The target was a YbjN domain-containing protein from Mycobacteriales.

Target sequence: MSETTTAEELQARAGACLERYDVPVQVEDGGLGFQYDGALCSLRGVNLAPGLDVLTLTCVLAWDRPLKPQLHKRVAERNAGLQFGSITVIGHDKQADVILRYTFPAAGLDDEALATMLLLVLSGAGRARQGLLP

Starting minibinder sequence: NEEEREAEIAALLRRLARQFFRAVRELWRRHRGGDESEELRKLYEQARRVFRRLFEKYFGDASLFYELFD

Predicted structure:
Amino acid sequence: MSETTTAEELQARAGACLERYDVPVQVEDGGLGFQYDGALCSLRGVNLAPGLDVLTLTCVLAWDRPLKPQLHKRVAERNAGLQFGSITVIGHDKQADVILRYTFPAAGLDDEALATMLLLVLSGAGRARQGLLP
Amino acid sequence: NEEEREAEIAALLRRLARQFFRAVRELWRRHRGGDESEELRKLYEQARRVFRRLFEKYFGDASLFYELFD
Repeated sequence: MSETTTAEELQARAGACLERYDVPVQVEDGGLGFQYDGALCSLRGVNLAPGLDVLTLTCVLAWDRPLKPQLHKRVAERNAGLQFGSITVIGHDKQADVILRYTFPAAGLDDEALATMLLLVLSGAGRARQGLLP
Repeated sequence: NEEEREAEIAALLRRLARQFFRAVRELWRRHRGGDESEELRKLYEQARRVFRRLFEKYFGDASLFYELFD
């Protein structure tokens, strides 16, 4: 019987934390999908190197926005106030998606600290999304 | 190659630690004396152990961690 990797265990623990806070998760190819405050999010456990097991969070803050200077200005303002992670504008033709990403080596945290970290990051994403709403 | 990979891991660890501790210190300053400060304290203490162990593993000891983040 094969054993679960540390990154897989970390991802499962993070999913259980989200479920305890009434955030249902869906297992997707290579991660967990969920919504938080209207943002589509994914969370993935990844081993980046021996002993370095991280959670990677991605939140879609906006999509199909006109790729104009005002969008970049608003994103820069949101980045300046963001505690956890960074916000990137990903352009395609004349439109853009706005993505928050954050990575943290969470394997050594107990479940209480892991939940604290997840909620702090997701609350920050929600605030950033509010500042970007049309 | 191995040297590039090790340098990339070392750079990543410094970046992740810097990002995390900057963020937690800012939140700690804002919430000093509030109810949320105990949860932040617990997270901070555990994260220090996490990064200290990673610095020991990838840099041979914790001196650099303490120099940068103490």

All structures and outcomes described here are computational predictions, and none has been tested experimentally.

## Variant 1: position 43

With the starting design as the reference, the first mutation was L to I at position 43, in the binder's second helix. L43 rested against the target's L109, A113, T116 and M117.

Predicted binding was sharply reduced, and the variant could not be placed reliably on the target. Isoleucine is as large as leucine but branches closer to the backbone, so this patch probably depends on shape as well as hydrophobicity.

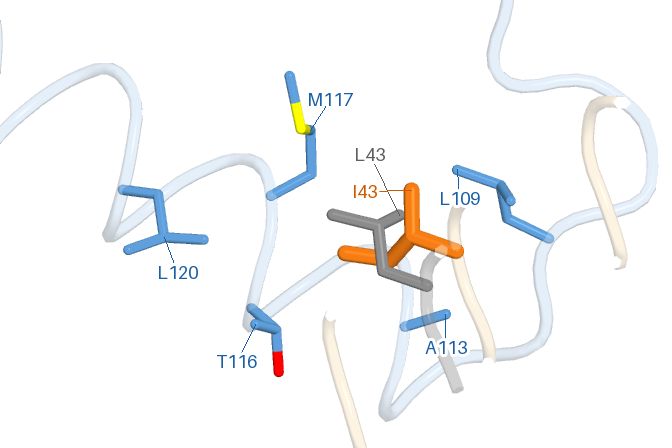
L to I at binder position 43, with the old side chain in gray, the new one in orange and target residues L109, A113, T116, M117 and L120 in blue. Each close-up shows one of several predicted models, with close polar atoms joined by dashes; the text counts only contacts that most of the models share.

## Variant 2: position 12

In the binder's first helix, L12 only grazed the target's L48 and L52. The mutation was L to F at position 12.

This variant was far inferior by the score, and its position on the target became uncertain. A rigid aromatic ring may have been hard to fit where leucine sat.

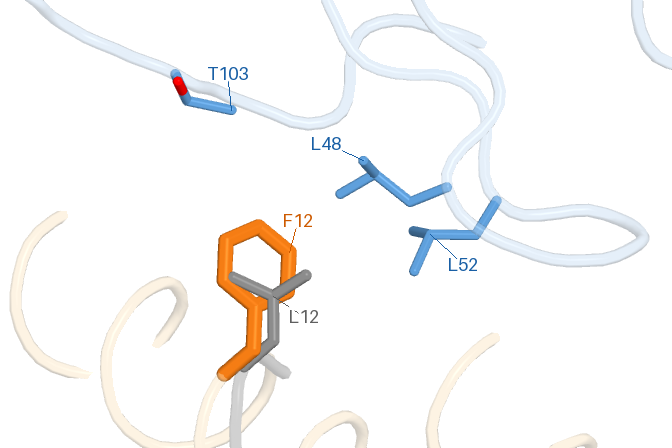
L to F at binder position 12, beside target residues L48, L52 and T103.

## Variant 3: position 12

The same leucine, with its light contact to the target's L48 and L52, was changed again, this time L to I at position 12.

The mutation was predicted to impair binding, though less severely than phenylalanine. Again no dependable complex emerged. Since both a larger side chain and one of equal size did worse, leucine's particular shape or its strong preference for helices may have mattered.

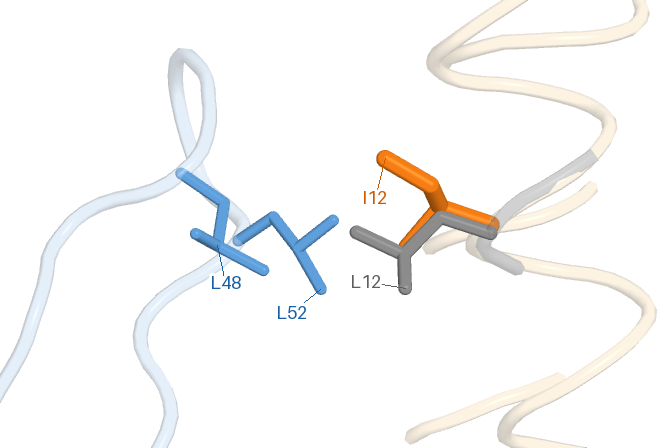
L to I at binder position 12, with the target's L48 and L52.

## Variant 4: position 37

S37, near the start of the binder's second helix, had no consistent contact with the target. This variant changed S to G at position 37.

Predicted binding fell steeply, and no trustworthy placement was found. The interface contacts do not explain this. Serine often caps the beginning of a helix, so glycine may have loosened the binder's own fold.

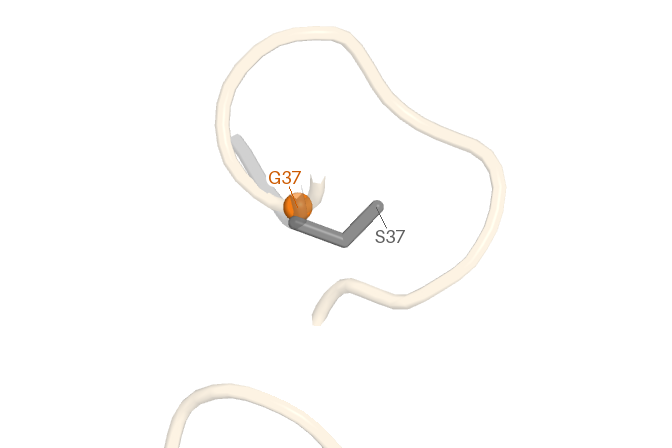
S to G at binder position 37, with no target residue close enough to be drawn.

## Variant 5: position 9

Next came I to L at position 9, in the first helix, where the isoleucine lay against the target's A49.

The variant was much inferior to the reference by the score, and how it would sit on the target was unclear. Moving the branch point may have spoiled the fit against the small alanine, although that contact hardly accounts for so large an effect.

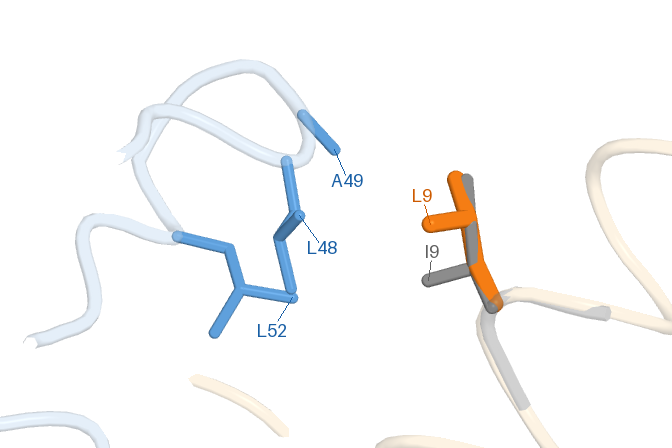
I to L at binder position 9, near target residues L48, A49 and L52.

## Variant 6: position 58

Toward the end of the second helix, the binder's Y58 formed a hydrogen bond to the backbone of the target's P50. The mutation was Y to G at position 58.

It was predicted to impair binding severely, and the complex was no longer well defined. Glycine has no side chain to reach the target's loop, so losing the ring and its hydrogen bond was a likely cause.

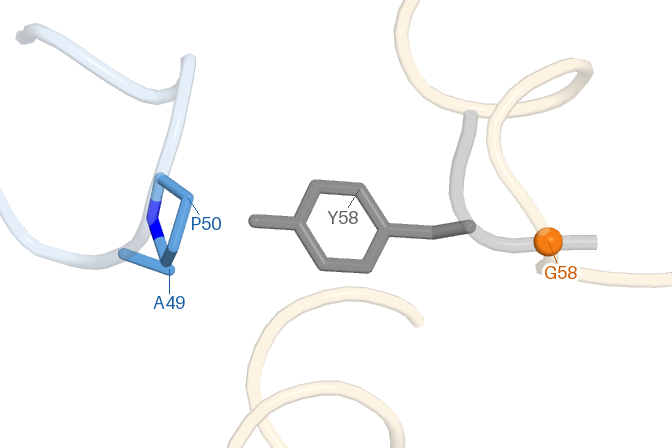
Y to G at binder position 58, with the variant laid onto the reference's pose beside target residues A49 and P50.

## Variant 7: position 47

This variant changed A to F at position 47, midway along the second helix. The alanine made only glancing contact with the target's F104 and L109.

Predicted binding was improved, and the variant became the new reference. F47 nestled against the target's F104, P105, L109 and M117. Its neighbors gave up some ground: the binder's F20 and F51 lost contact with the target's F104, and the binder's L43 with the target's L109. The ring probably filled a hydrophobic hollow that alanine had left mostly empty and that those neighbors had covered only from the sides.

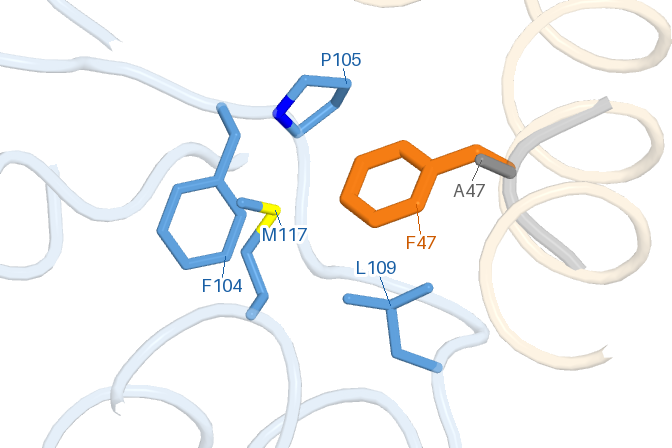
A to F at binder position 47, among target residues F104, P105, L109 and M117.

## Variant 8: position 24

On the new reference, which carried F47, the next mutation was V to R at position 24. This first-helix valine leaned on the target's F84.

By the score, the variant was far inferior, and it had no convincing binding arrangement. A long, charged side chain was probably a poor replacement for a compact hydrophobic one, since burying a charge without a partner is costly.

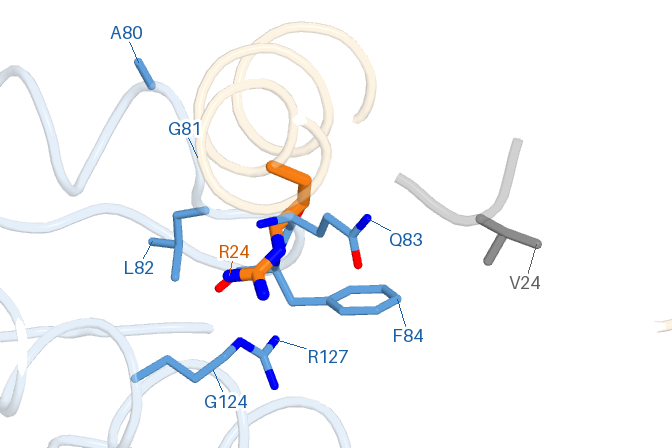
V to R at binder position 24, with the variant laid onto the reference's pose near target residues A80, G81, L82, Q83, F84, G124 and R127.

## Variant 9: position 23

The binder's A23 sat against Q83 and F84 in a loop of the target. It was mutated from A to I at position 23.

Predicted binding was greatly reduced, and the binder's placement became unreliable. The first helix seems to pass close to the loop here, leaving too little room for a bulky, branched side chain.

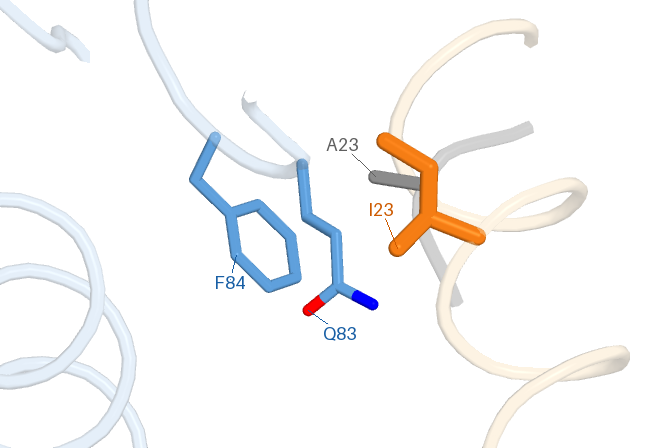
A to I at binder position 23, facing the target's Q83 and F84.

## Variant 10: position 27

One helical turn further on, the binder's L27 touched the target's Q83, F84 and L120. The mutation was L to Y at position 27.

This change was predicted to impair binding. Y27 kept the contact with Q83 but lost F84 and L120. Further back along the helix, the binder's L12 settled against the target's L48, while the binder's L13 came away from the target's L52. The larger, more polar tyrosine apparently could not sit between the two hydrophobic residues as leucine had, and it may have shifted the helix.

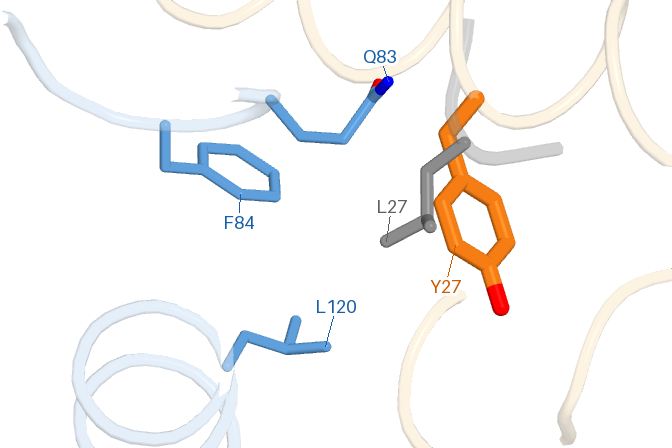
L to Y at binder position 27, with target residues Q83, F84 and L120.

## Variant 11: position 53

This variant changed R to M at position 53, in the second helix. In the reference, the arginine was hydrogen-bonded to the backbone of the target's A107.

The variant was inferior by the score. M53 made no lasting contact with the target, and the binder's L13 lost its contact with the target's L52. Methionine's side chain cannot donate a hydrogen bond, so the missing link to the loop was the likeliest reason.

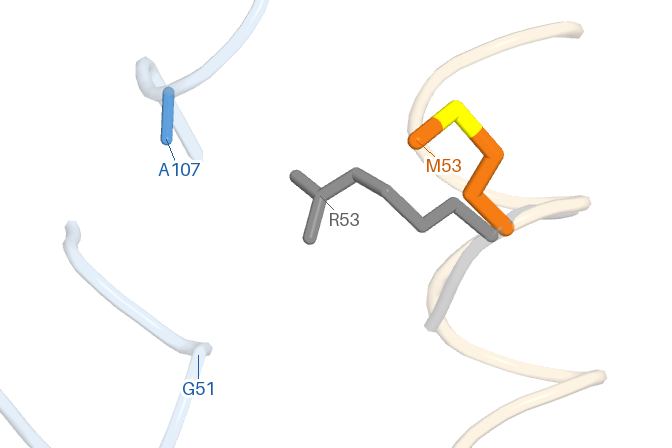
R to M at binder position 53, near the target's G51 and A107.

## Variant 12: position 50

The binder's V50 fitted against the target's P105 and G108. The mutation here was V to Y at position 50.

Predicted binding dropped heavily, leaving no credible model of the complex. Contact with a proline and a glycine brings the helix close to the target's backbone, where tyrosine was probably too large.

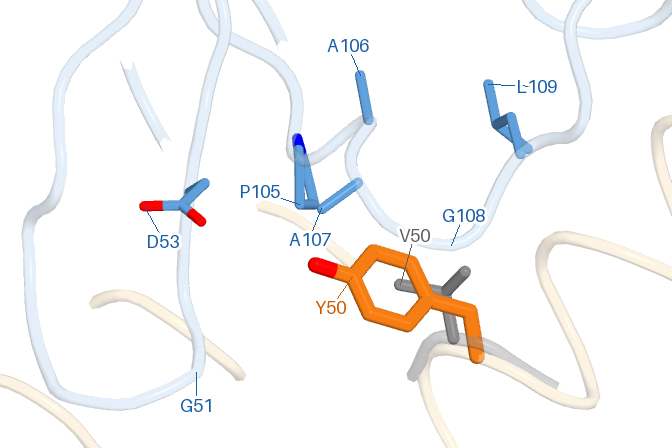
V to Y at binder position 50, with target residues G51, D53, P105, A106, A107, G108 and L109.

## Variant 13: position 58

The tyrosine that hydrogen-bonded to the backbone of the target's P50 was mutated again, from Y to E at position 58.

The mutation was predicted to impair binding strongly, and the variant's docking was uncertain. Glutamate is polar, but in its usual charged form it cannot donate a hydrogen bond to a backbone carbonyl. Together with the glycine result, this suggested a need for tyrosine's hydroxyl, its ring or both.

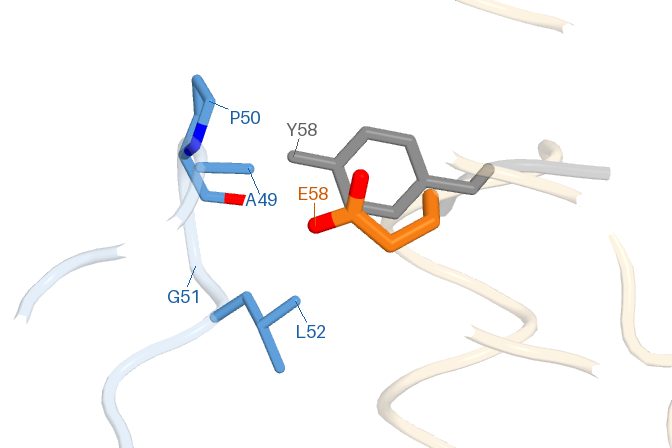
Y to E at binder position 58, with the variant laid onto the reference's pose beside target residues A49, P50, G51 and L52.

## Variant 14: position 16

In the reference, the first helix's L16 just brushed the target's T103. This variant changed L to Y at position 16.

It was markedly inferior by the score, and no clear binding mode was found. The light contact evidently did not guarantee spare room, and the ring may have crowded the target strand that carries T103.

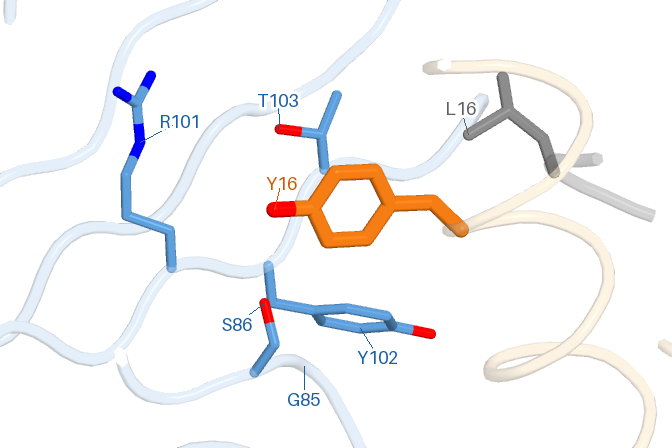
L to Y at binder position 16, near target residues G85, S86, R101, Y102 and T103.

## Variant 15: position 7

The next mutation was A to R at position 7, early in the first helix. The alanine had no regular contact with the target.

Predicted binding was improved, and the variant replaced the reference. R7 stayed clear of the target too, so the contacts offer no explanation. One possibility is that arginine steadied the helix by pairing with the binder's nearby glutamates.

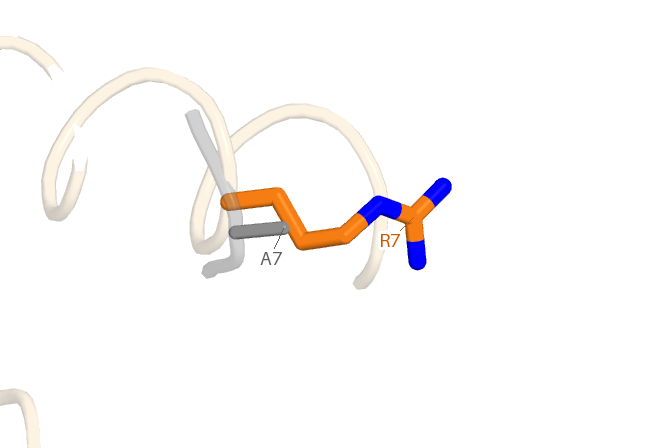
A to R at binder position 7, with no target residue near enough to be shown.

## Variant 16: position 23

With R7 and F47 in place, this variant changed A to G at position 23, where the alanine met the target's Q83 and F84.

The variant was superior by the score and was carried forward as the reference. G23 only skimmed those two residues, while the binder's L16 made firmer contact with the target's T103. Removing the methyl group may have let the helix settle more snugly. That would also fit the isoleucine result: the smaller the residue tried here, the better the design fared.

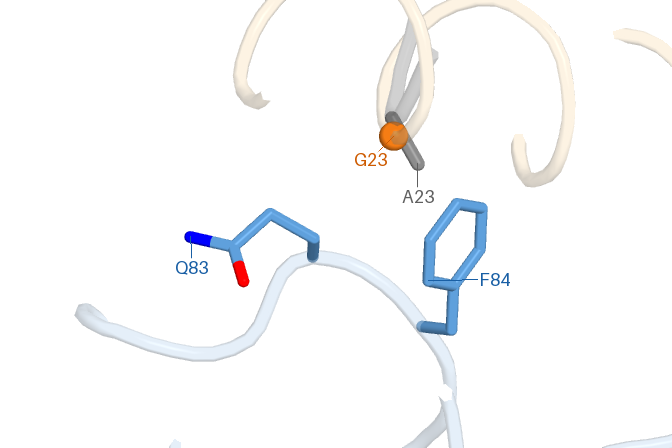
A to G at binder position 23, opposite the target's Q83 and F84.

## Variant 17: position 57

The binder's K57, in the second helix, lay along the target's P50. The mutation was K to E at position 57.

Predicted binding was reduced, so the reference was kept. E57 made only faint contact with the target's P50 and G51. Lysine's long hydrocarbon stem probably covered the proline better than the shorter glutamate, and an added negative charge may also have suited this acidic target poorly.

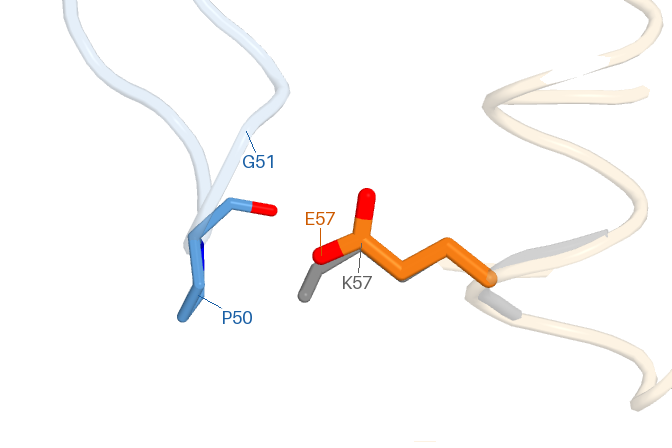
K to E at binder position 57, beside target residues P50 and G51.

## The best design and what the target wants

The best design was variant 16, which combined A to R at position 7, A to G at position 23 and A to F at position 47. It was far superior to the starting design by the score, and its interface was predicted with confidence.

Final sequence: NEEEREREIAALLRRLARQFFRGVRELWRRHRGGDESEELRKLYEQFRRVFRRLFEKYFGDASLFYELFD

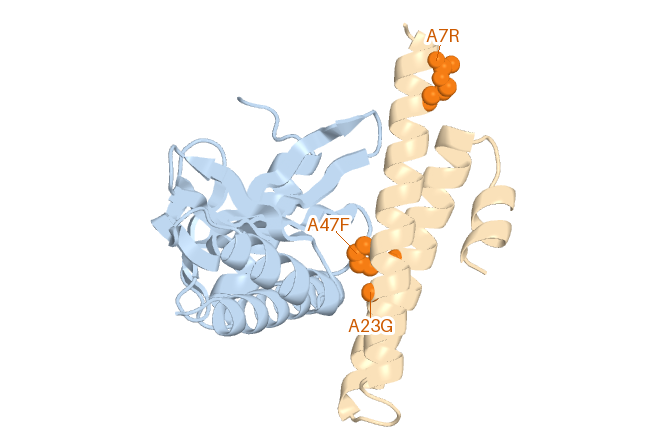
The whole final complex, with the target in pale blue, the binder in pale orange and the side chains that differ from the start as orange spheres.

The predictions favor a hydrophobic center with closely matched shapes. On the binder's second helix, that means an aromatic ring at 47 against the target's F104, P105, L109 and M117, leucine at 43 against A113, T116 and M117, and a compact valine at 50 against P105 and G108. On the first helix, they favor glycine at 23, with valine at 24 and leucine at 27 meeting the target's F84, and the original I9, L12 and L16. The binder's F20, F51 and L54 added further hydrophobic contacts but were never varied.

Around that center, the predictions favor side chains that reach the target's loops: arginine at 53 and tyrosine at 58 for hydrogen bonds to the backbone of A107 and P50, and lysine at 57 to cover P50. The binder's K42 formed a salt bridge with the target's E112, and its Q46 hydrogen-bonded to the target's D110, though neither was tested. Away from the interface, arginine was preferred at 7 and serine at 37.

The predictions argue against extra bulk at binder positions 12, 16, 23, 27 and 50, against arginine at 24, and against glutamate at 57 or 58. Even exchanges between leucine and isoleucine were unfavorable at 9, 12 and 43. Among the interface positions tried, only 47 rewarded a larger side chain, probably because the target had hydrophobic space left to fill there.